# Editing an antibody Fv against the ribonuclease P protein

The target was the protein component of bacterial ribonuclease P: MPGAVRPRDRRLHQGWQFREVYQSGKSIHGSLMTLVSMPRSSDHGRTAFVASRRVGPAVRRNRAKRLLKEAFRKVSPGVRDRATWRVWIARSACSIATFENVSAEMNDLLRREPA

The starting binder was an antibody Fv: VH: EVQLVQSGAEVKKPGSSVKVSCKASGGDFSLSAISWVRQAPGQGLEWMGGIIIVLDLANYAQKFQGRVTITADESTSTAYMELSSLRSEDTAVYYCARLYGVDLSRLYSWGQGTLVTVSS VL: NFMLTQPHSVSESPGKTVTISCTRSSGSITSSDVYWYQQRPGSAPTTVIYRNDERPSGVPDRFSGSIDSSSNSASLTISGLKTEDEADYYCQSFDSSSDVTVFGGGTKLTVL

Backbone model:
Amino acid sequence: MPGAVRPRDRRLHQGWQFREVYQSGKSIHGSLMTLVSMPRSSDHGRTAFVASRRVGPAVRRNRAKRLLKEAFRKVSPGVRDRATWRVWIARSACSIATFENVSAEMNDLLRREPA
Amino acid sequence: EVQLVQSGAEVKKPGSSVKVSCKASGGDFSLSAISWVRQAPGQGLEWMGGIIIVLDLANYAQKFQGRVTITADESTSTAYMELSSLRSEDTAVYYCARLYGVDLSRLYSWGQGTLVTVSS
Amino acid sequence: NFMLTQPHSVSESPGKTVTISCTRSSGSITSSDVYWYQQRPGSAPTTVIYRNDERPSGVPDRFSGSIDSSSNSASLTISGLKTEDEADYYCQSFDSSSDVTVFGGGTKLTVL
């Protein structure tokens, strides 16, 4: 492979991509976040981080998304770089959680992904 | 335990608008995708559009682009479909359908339907 | 967009097996999951198959779904037919490239 997949190419951001993940993916629930995960052998892995309006005002939603992004960056490359489309959805508790708790739950949810 | 309850039947004149509501119970509403599907008398199911709630991301079938608006209110767990410039051929039963939680054995729950009759 | 083509009607006797086809006109049937809905007269549709071959809770195991990539089609199979299975059946898939949901035209199942 002439060069690794660039970071911006790992983004899930187009509407049809989200709809396909929602229709065909599996939801894996935690207390701080929900992961919707869909294997995608025809493409490289892609990821999005979102927060519902129930998390609170923009400051809280941005903090929750930042915690998810930082935790995901620390996931081992073998898991992080799977050919899977993922949507990480912050729950209200995520916005006031510690990084350690977010990271621990994220790894737990990733262990529960479909093969 | 996931239920969708729609607003009641309406009789409308050509050229007016209709707004149908779809109240969801059960599960986390923000994790839902809501589709709107209509069925004219004696006809099949026709997809109109949908919304991914957490993203506030709506999309529409080309046939309805410009006439339909789909929205959601997380505080009331209610989705809405508004169809403008009504014609007689818009007479149909309008359904909302909820795609909720992909770890559940059921991915679509349907509302009971709302009859909209467009007549002069 | 693609179309999903179903037979207009099928009929079979109680206790027998029926298969309703759903053929995709362009692109691969495997590019998106297929759903099946049952609609009895005067009622809202209900899901009988999701994600090609999975049954929601409460749907009898005599309902099964399958995909045949060589014919570019999906199928709903109902074994041990009962008179209560008489309904309209719709397949549905998703065109991910255009962000559109596509329904088949529907099949009227008559149980004689």

Let's begin with the site. The Fv lay across a target helix running from Gly15 to Ser24, and reached strand residues such as Val50 and Ile89 and, beyond them, Arg54. Binder residues always carry VH or VL here, while residues without a prefix are the target's. Numbering is sequential along each chain.

All the structures and outcomes came from computation rather than measurement, so real binding may differ. Each round edited the best design so far and was judged against it.

## Round 1: VH Ile52Leu

VH Ile52, in CDR-H2, rested against Phe18, Arg19 and Tyr22. When leucine went in, predicted affinity fell, and isoleucine stayed. The leucine reached Gly15 but let go of Tyr22. The two side chains are the same size, so isoleucine's branching probably fitted this helix face better.

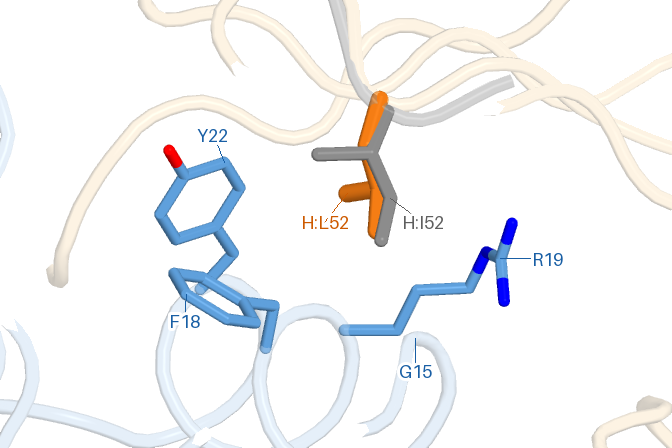
VH Ile52Leu beside Gly15, Phe18, Arg19 and Tyr22, with the old side chain gray, the new one orange and target residues blue. These views use one predicted model apiece and draw its polar contacts as dashes; the text follows the consensus of the predictions, so the two can differ.

## Round 2: VH Gly101Ile

VH Gly101, in CDR-H3, only grazed Ser27. Modeling suggested that, with isoleucine there, the binder gained affinity, and the edit was carried forward. The new side chain nestled against Tyr22, Val36, Val87 and Ile89, while its backbone hydrogen-bonded to Ser27. The likely reason is that it covered a hydrophobic patch between helix and strands that glycine, having no side chain, could not reach.

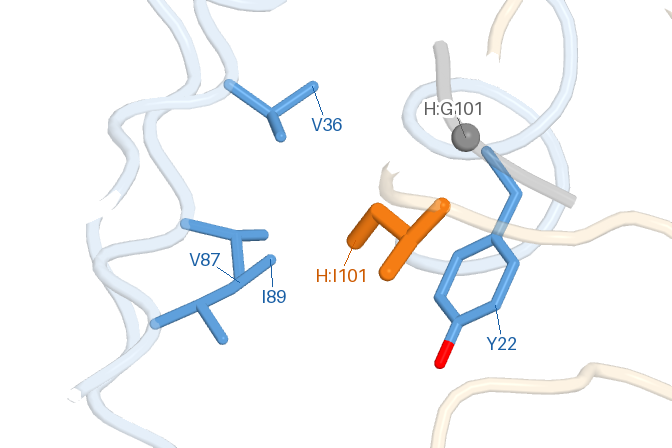
VH Gly101Ile with Tyr22, Val36, Val87 and Ile89.

## Round 3: VH Ser35Ala and VL Asp99Ile

VH Ser35, in CDR-H1, brushed Arg19. VL Asp99, in CDR-L3, hydrogen-bonded to the backbone of Gly15 and Trp16, leaned on Trp16 and formed a salt bridge with Arg19. Computed for the pair: far weaker binding, so neither was kept.

VH Ala35 made no lasting contact, and VL Ile99 touched Trp16 and Arg19 without the polar bonds. Losing those bonds plausibly hurt, although this round could not separate the edits.

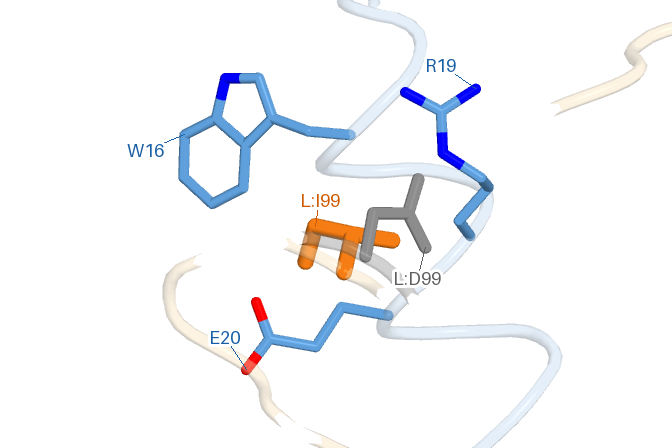
VL Asp99Ile with Trp16, Arg19 and Glu20.

## Round 4: VL Asp33Ala

VL Asp33, in CDR-L1, lay against Glu20 and made a backbone hydrogen bond to it, bringing two negative charges close. The prediction for alanine was that binding was about flat, and aspartate stayed. VL Ala33 touched Ser24 and made backbone hydrogen bonds to Gln23 and Ser24. Any relief of repulsion may have been offset by contacts lost in CDR-H3.

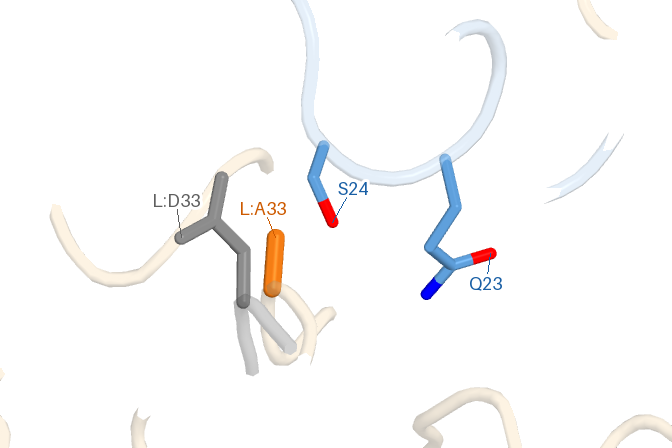
VL Asp33Ala with Gln23 and Ser24.

## Round 5: VH Leu31Trp and VL Thr30Val

VH Leu31, in CDR-H1, contacted Ser52 and Ile89 and made a backbone hydrogen bond to Tyr22. VL Thr30, in CDR-L1, skimmed Ser42. When both edits went in, predicted affinity fell sharply, and they were dropped. The model could not place this binder reliably, leaving no new contacts to interpret. Crowding by tryptophan is only a guess.

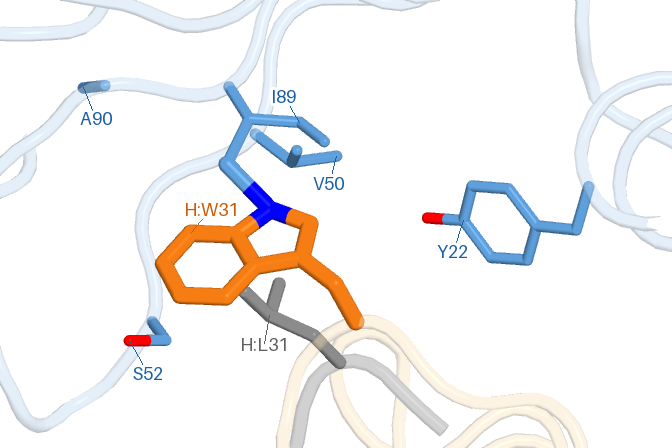
VH Leu31Trp with Tyr22, Val50, Ser52 and Ile89.

## Round 6: VH Ala58Thr and VH Leu104Pro

VH Ala58, in CDR-H2, had no stable target contact, and VH Leu104, in CDR-H3, just reached Gly25. Modeling suggested that, with these edits, the binder gained affinity, and both were carried forward.

Neither new residue held on to the target, although VH Leu57 picked up Gly15 and VL Asp99 picked up Gln14. The contacts don't really explain the gain. Proline may have stiffened its loop, but neither edit was tried alone.

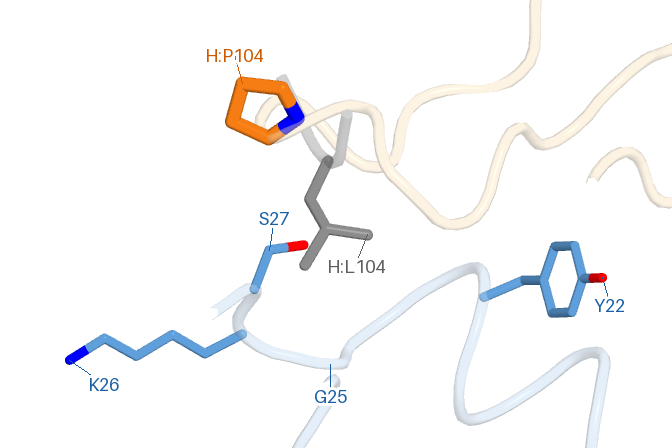
VH Leu104Pro with Tyr22, Gly25, Lys26 and Ser27.

## Round 7: VL Ser32Trp

VL Ser32, in CDR-L1, sat at the fringe of Trp16, Glu20 and Arg40. Computed for tryptophan: much weaker binding, so serine remained. The ring pressed on Glu20, while neighboring VL Ser31 and VL Asp33 lost their backbone hydrogen bonds to Arg40 and Glu20, respectively. Its bulk probably displaced the loop.

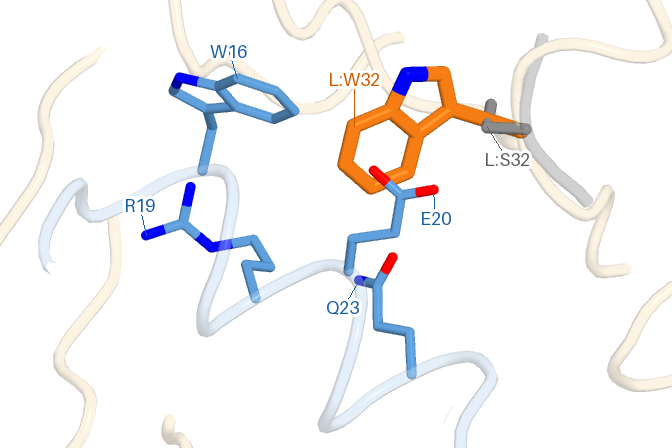
VL Ser32Trp with Trp16, Arg19, Glu20 and Gln23.

## Round 8: VH Leu55Tyr and VH Arg106Leu

VH Leu55, in CDR-H2, touched Phe18. VH Arg106, in CDR-H3, lay along Gln23 and Gly25, hydrogen-bonding to Ser27 and the Gly25 backbone. The model's call was that binding was roughly flat, and neither edit was kept.

VH Tyr55 contacted both Phe18 and Val50, while VH Leu106 had no firm contact. A gain and a loss could have canceled, or neither change mattered much.

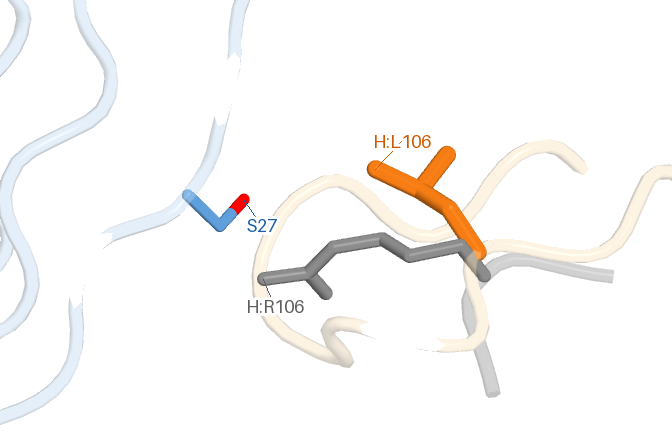
VH Arg106Leu with Ser27.

## Round 9: VH Val54Ala

VH Val54, in CDR-H2, rested on Val50. When alanine went in, predicted affinity held, and the best design so far stayed as it was. Alanine still reached Val50, and VH Leu55 joined it there, so a smaller side chain apparently sufficed.

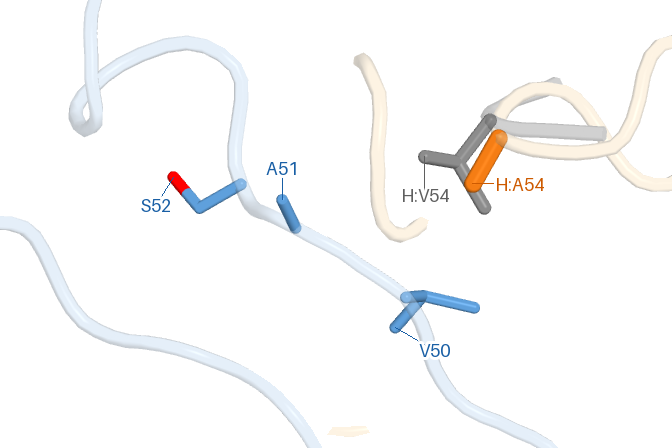
VH Val54Ala with Val50, Ala51 and Ser52.

## Round 10: VH Val54Tyr and VL Ser96Leu

VH Val54 again started against Val50, and VL Ser96, in CDR-L3, against Trp16. Modeling suggested that, with this pair, the binder lost affinity, and both edits were set aside.

The tyrosine spread over Val50, Ala51 and Ser52, bonding to the Ala51 backbone, and the leucine added Glu20. Meanwhile, CDR-L1 lost backbone hydrogen bonds to Arg40 and Glu20. The larger side chains may have bought local contacts at the expense of overall fit.

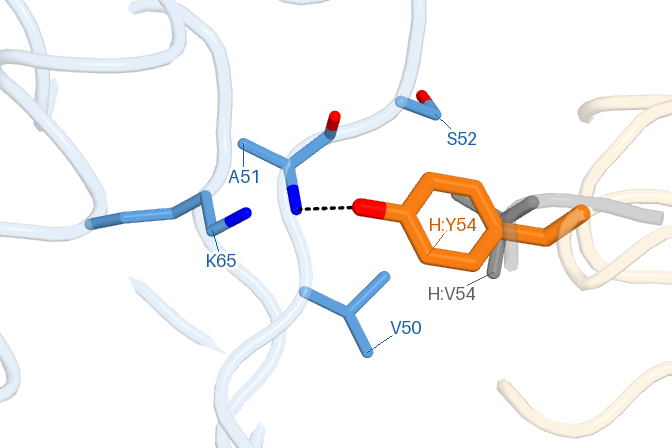
VH Val54Tyr with Val50, Ala51, Ser52 and Lys65.

## Round 11: VH Arg106Gly

VH Arg106, you'll recall, contacted Gln23 and hydrogen-bonded to Gly25 and Ser27. Computed for glycine: essentially unaltered binding, and arginine stayed. Glycine made only glancing contact with Tyr22 and Gln23. In line with round 8, arginine's bonds seemed to add little, perhaps because water could satisfy the same groups.

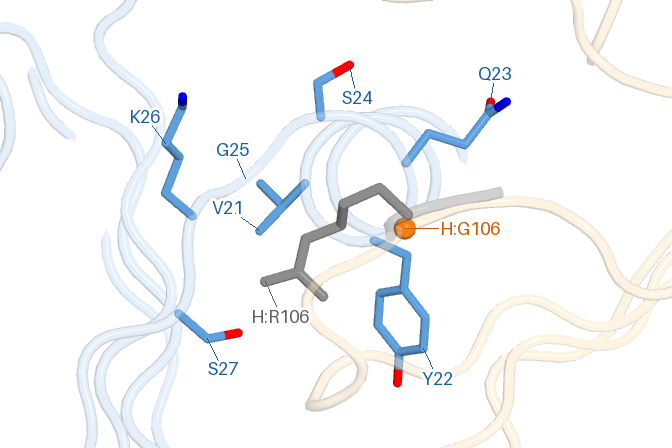
VH Arg106Gly with the target stretch from Val21 to Ser27.

## Round 12: VH Leu99Tyr

VH Leu99, in CDR-H3, sat against Tyr22 and Gln23. For tyrosine, predicted binding came out about flat, so leucine remained. The ring kept both contacts, suggesting that another large, mostly nonpolar side chain could do the same job.

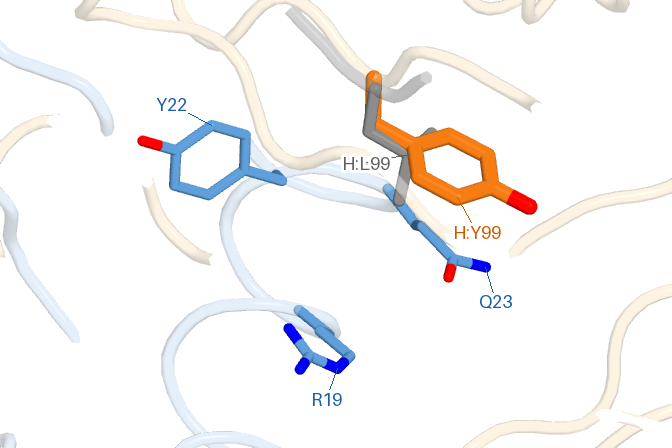
VH Leu99Tyr with Arg19, Tyr22 and Gln23.

## Round 13: VH Leu99His

The same VH Leu99, against Tyr22 and Gln23, next became histidine. With that edit in the binder, predicted affinity fell, and it was dropped. Histidine kept both contacts and added a hydrogen bond to the Tyr22 backbone, while VH Arg106 lost Gly25. Burying this more polar ring may have cost more than the new bond repaid.

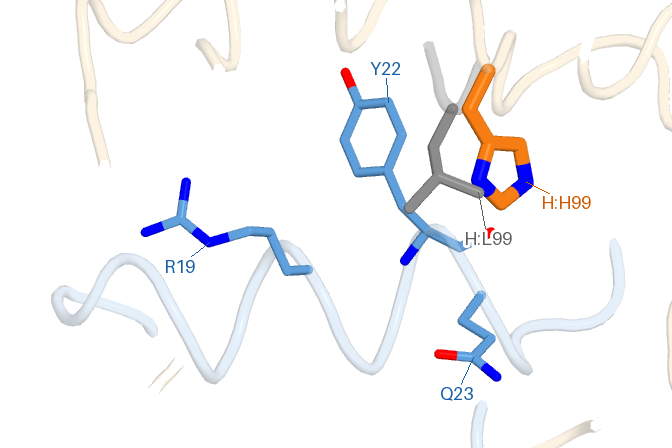
VH Leu99His with Arg19, Tyr22 and Gln23.

## Round 14: VH Ile52Tyr and VH Val102Leu

VH Ile52 contacted Phe18, Arg19 and Tyr22, while VH Val102, in CDR-H3, lightly brushed Ser27, His29 and Ile89. Modeling suggested that, upon these edits, the binder lost a great deal of affinity, and neither was kept.

The tyrosine retained all three partners and bonded to the Arg19 backbone, but VH Asn59 lost its own bond to Arg19. The leucine met Thr34. A snug fit around VH Ile52 would agree with round 1, though either edit could be responsible.

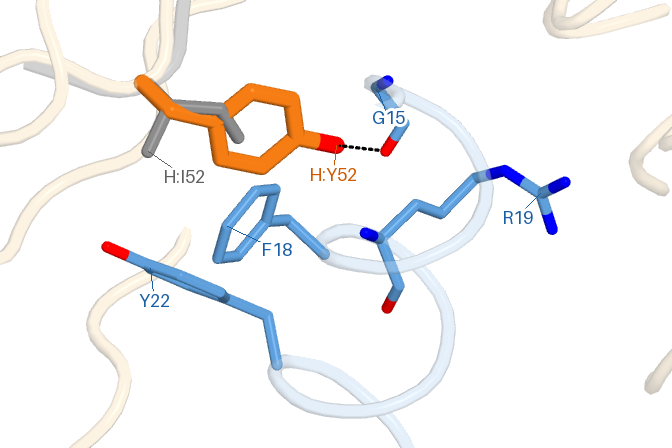
VH Ile52Tyr with Gly15, Phe18, Arg19 and Tyr22.

## Round 15: VL Asp99Thr

VL Asp99 touched Gln14 and Trp16 and hydrogen-bonded to the backbone of Gly15 and Trp16. Computed for threonine: far weaker binding, so aspartate stayed.

Threonine made no persistent target contact. A helix's first turn exposes backbone NH groups that suit a negative carboxylate, and aspartate probably capped the target helix in this way. Neither threonine nor the isoleucine of round 3 reproduced those bonds.

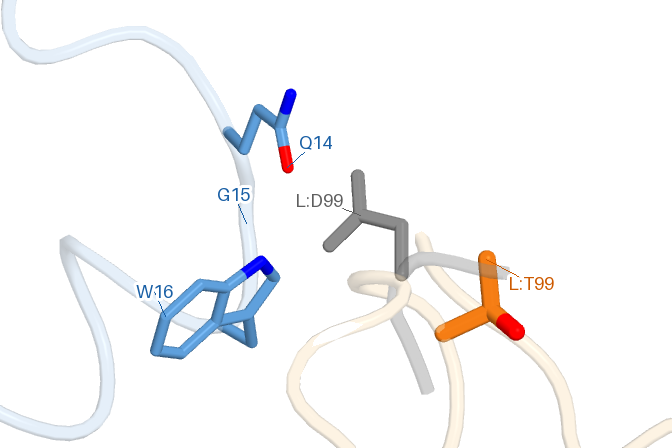
VL Asp99Thr with Gln14, Gly15 and Trp16.

## Round 16: VH Ala33Val and VH Val102Thr

VH Ala33, in CDR-H1, lay against Tyr22, and VH Val102 skirted Ser27, His29 and Ile89. The model's call was that binding was steeply down, and both edits were dropped. VH Val33 added Arg19, while VH Thr102 stayed peripheral. These contacts don't account for so large a loss, though crowding near Tyr22 or added polarity near Ile89 might have contributed.

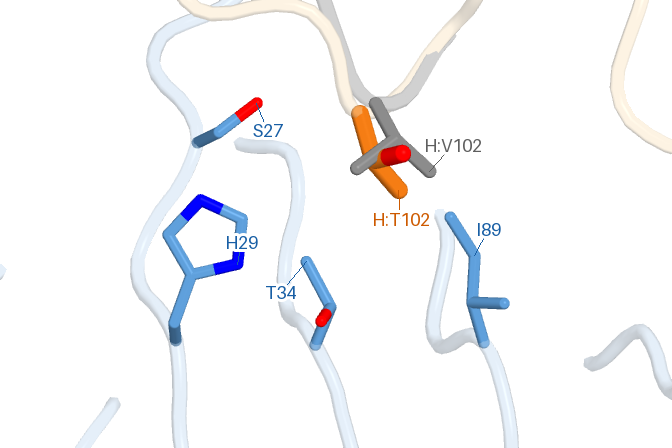
VH Val102Thr with Ser27, His29, Thr34 and Ile89.

## Round 17: VH Ile51Trp and VL Ser96Lys

VH Ile51, in CDR-H2, scarcely reached Arg19, and VL Ser96 rested on Trp16. When both edits went in, predicted affinity fell, and neither was kept. The tryptophan still only grazed Arg19, while the lysine kept Trp16 but brought positive charge near Arg40. Repulsion there, or tryptophan's bulk shifting CDR-H2, could explain the loss.

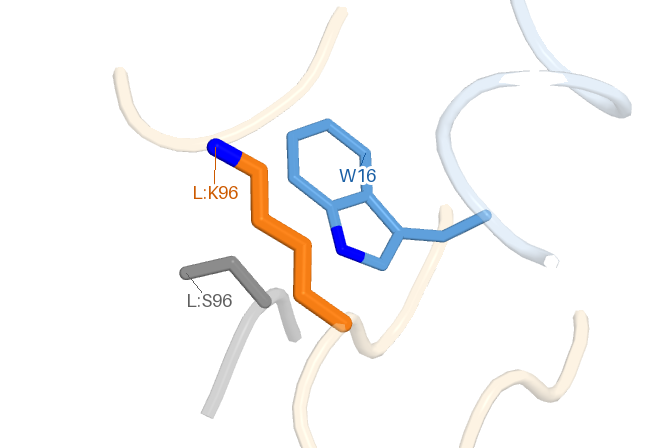
VL Ser96Lys with Trp16.

## VH Gly101Ile, VH Ala58Thr and VH Leu104Pro together

The best design overall was the one from round 6: VH: EVQLVQSGAEVKKPGSSVKVSCKASGGDFSLSAISWVRQAPGQGLEWMGGIIIVLDLTNYAQKFQGRVTITADESTSTAYMELSSLRSEDTAVYYCARLYIVDPSRLYSWGQGTLVTVSS VL: NFMLTQPHSVSESPGKTVTISCTRSSGSITSSDVYWYQQRPGSAPTTVIYRNDERPSGVPDRFSGSIDSSSNSASLTISGLKTEDEADYYCQSFDSSSDVTVFGGGTKLTVL

With these three edits, it was predicted to bind far better than the start, and its interface was modeled with confidence.

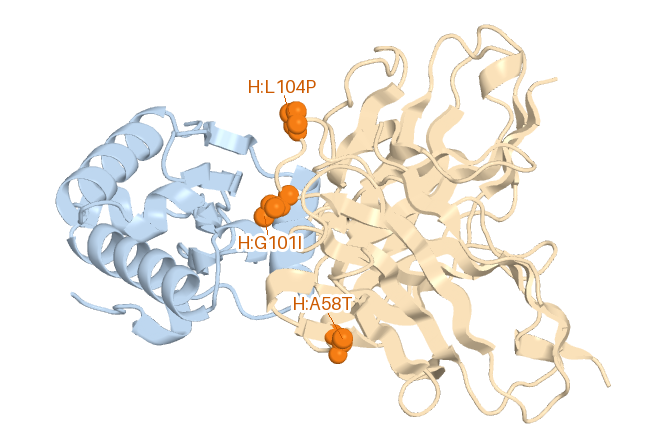
The whole final complex, with the target pale blue, the binder pale orange and side chains that differ from the start as orange spheres.

So what did this target want? The predictions favored hydrophobic side chains around Tyr22: VH Ile101 reaching Val36, Val87 and Ile89, VH Ile52 fitting against Phe18 and Arg19, and leucine or tyrosine, rather than histidine, at VH position 99. They also strongly favored the carboxylate of VL Asp99 at the start of the target helix. VH Thr58 and VH Pro104 helped as a pair, apparently indirectly, while VH Val54, VH Arg106 and VL Asp33 could each shrink at little predicted cost.

The predictions argued against reshaping VH Ile52, removing the acid at VL position 99, or putting bulk at VL position 32. Paired edits cast less certain doubt on larger residues at VH positions 31 and 33 and VL position 96. Extra contacts alone were a poor guide, since several variants added a hydrogen bond and were still predicted to bind more weakly.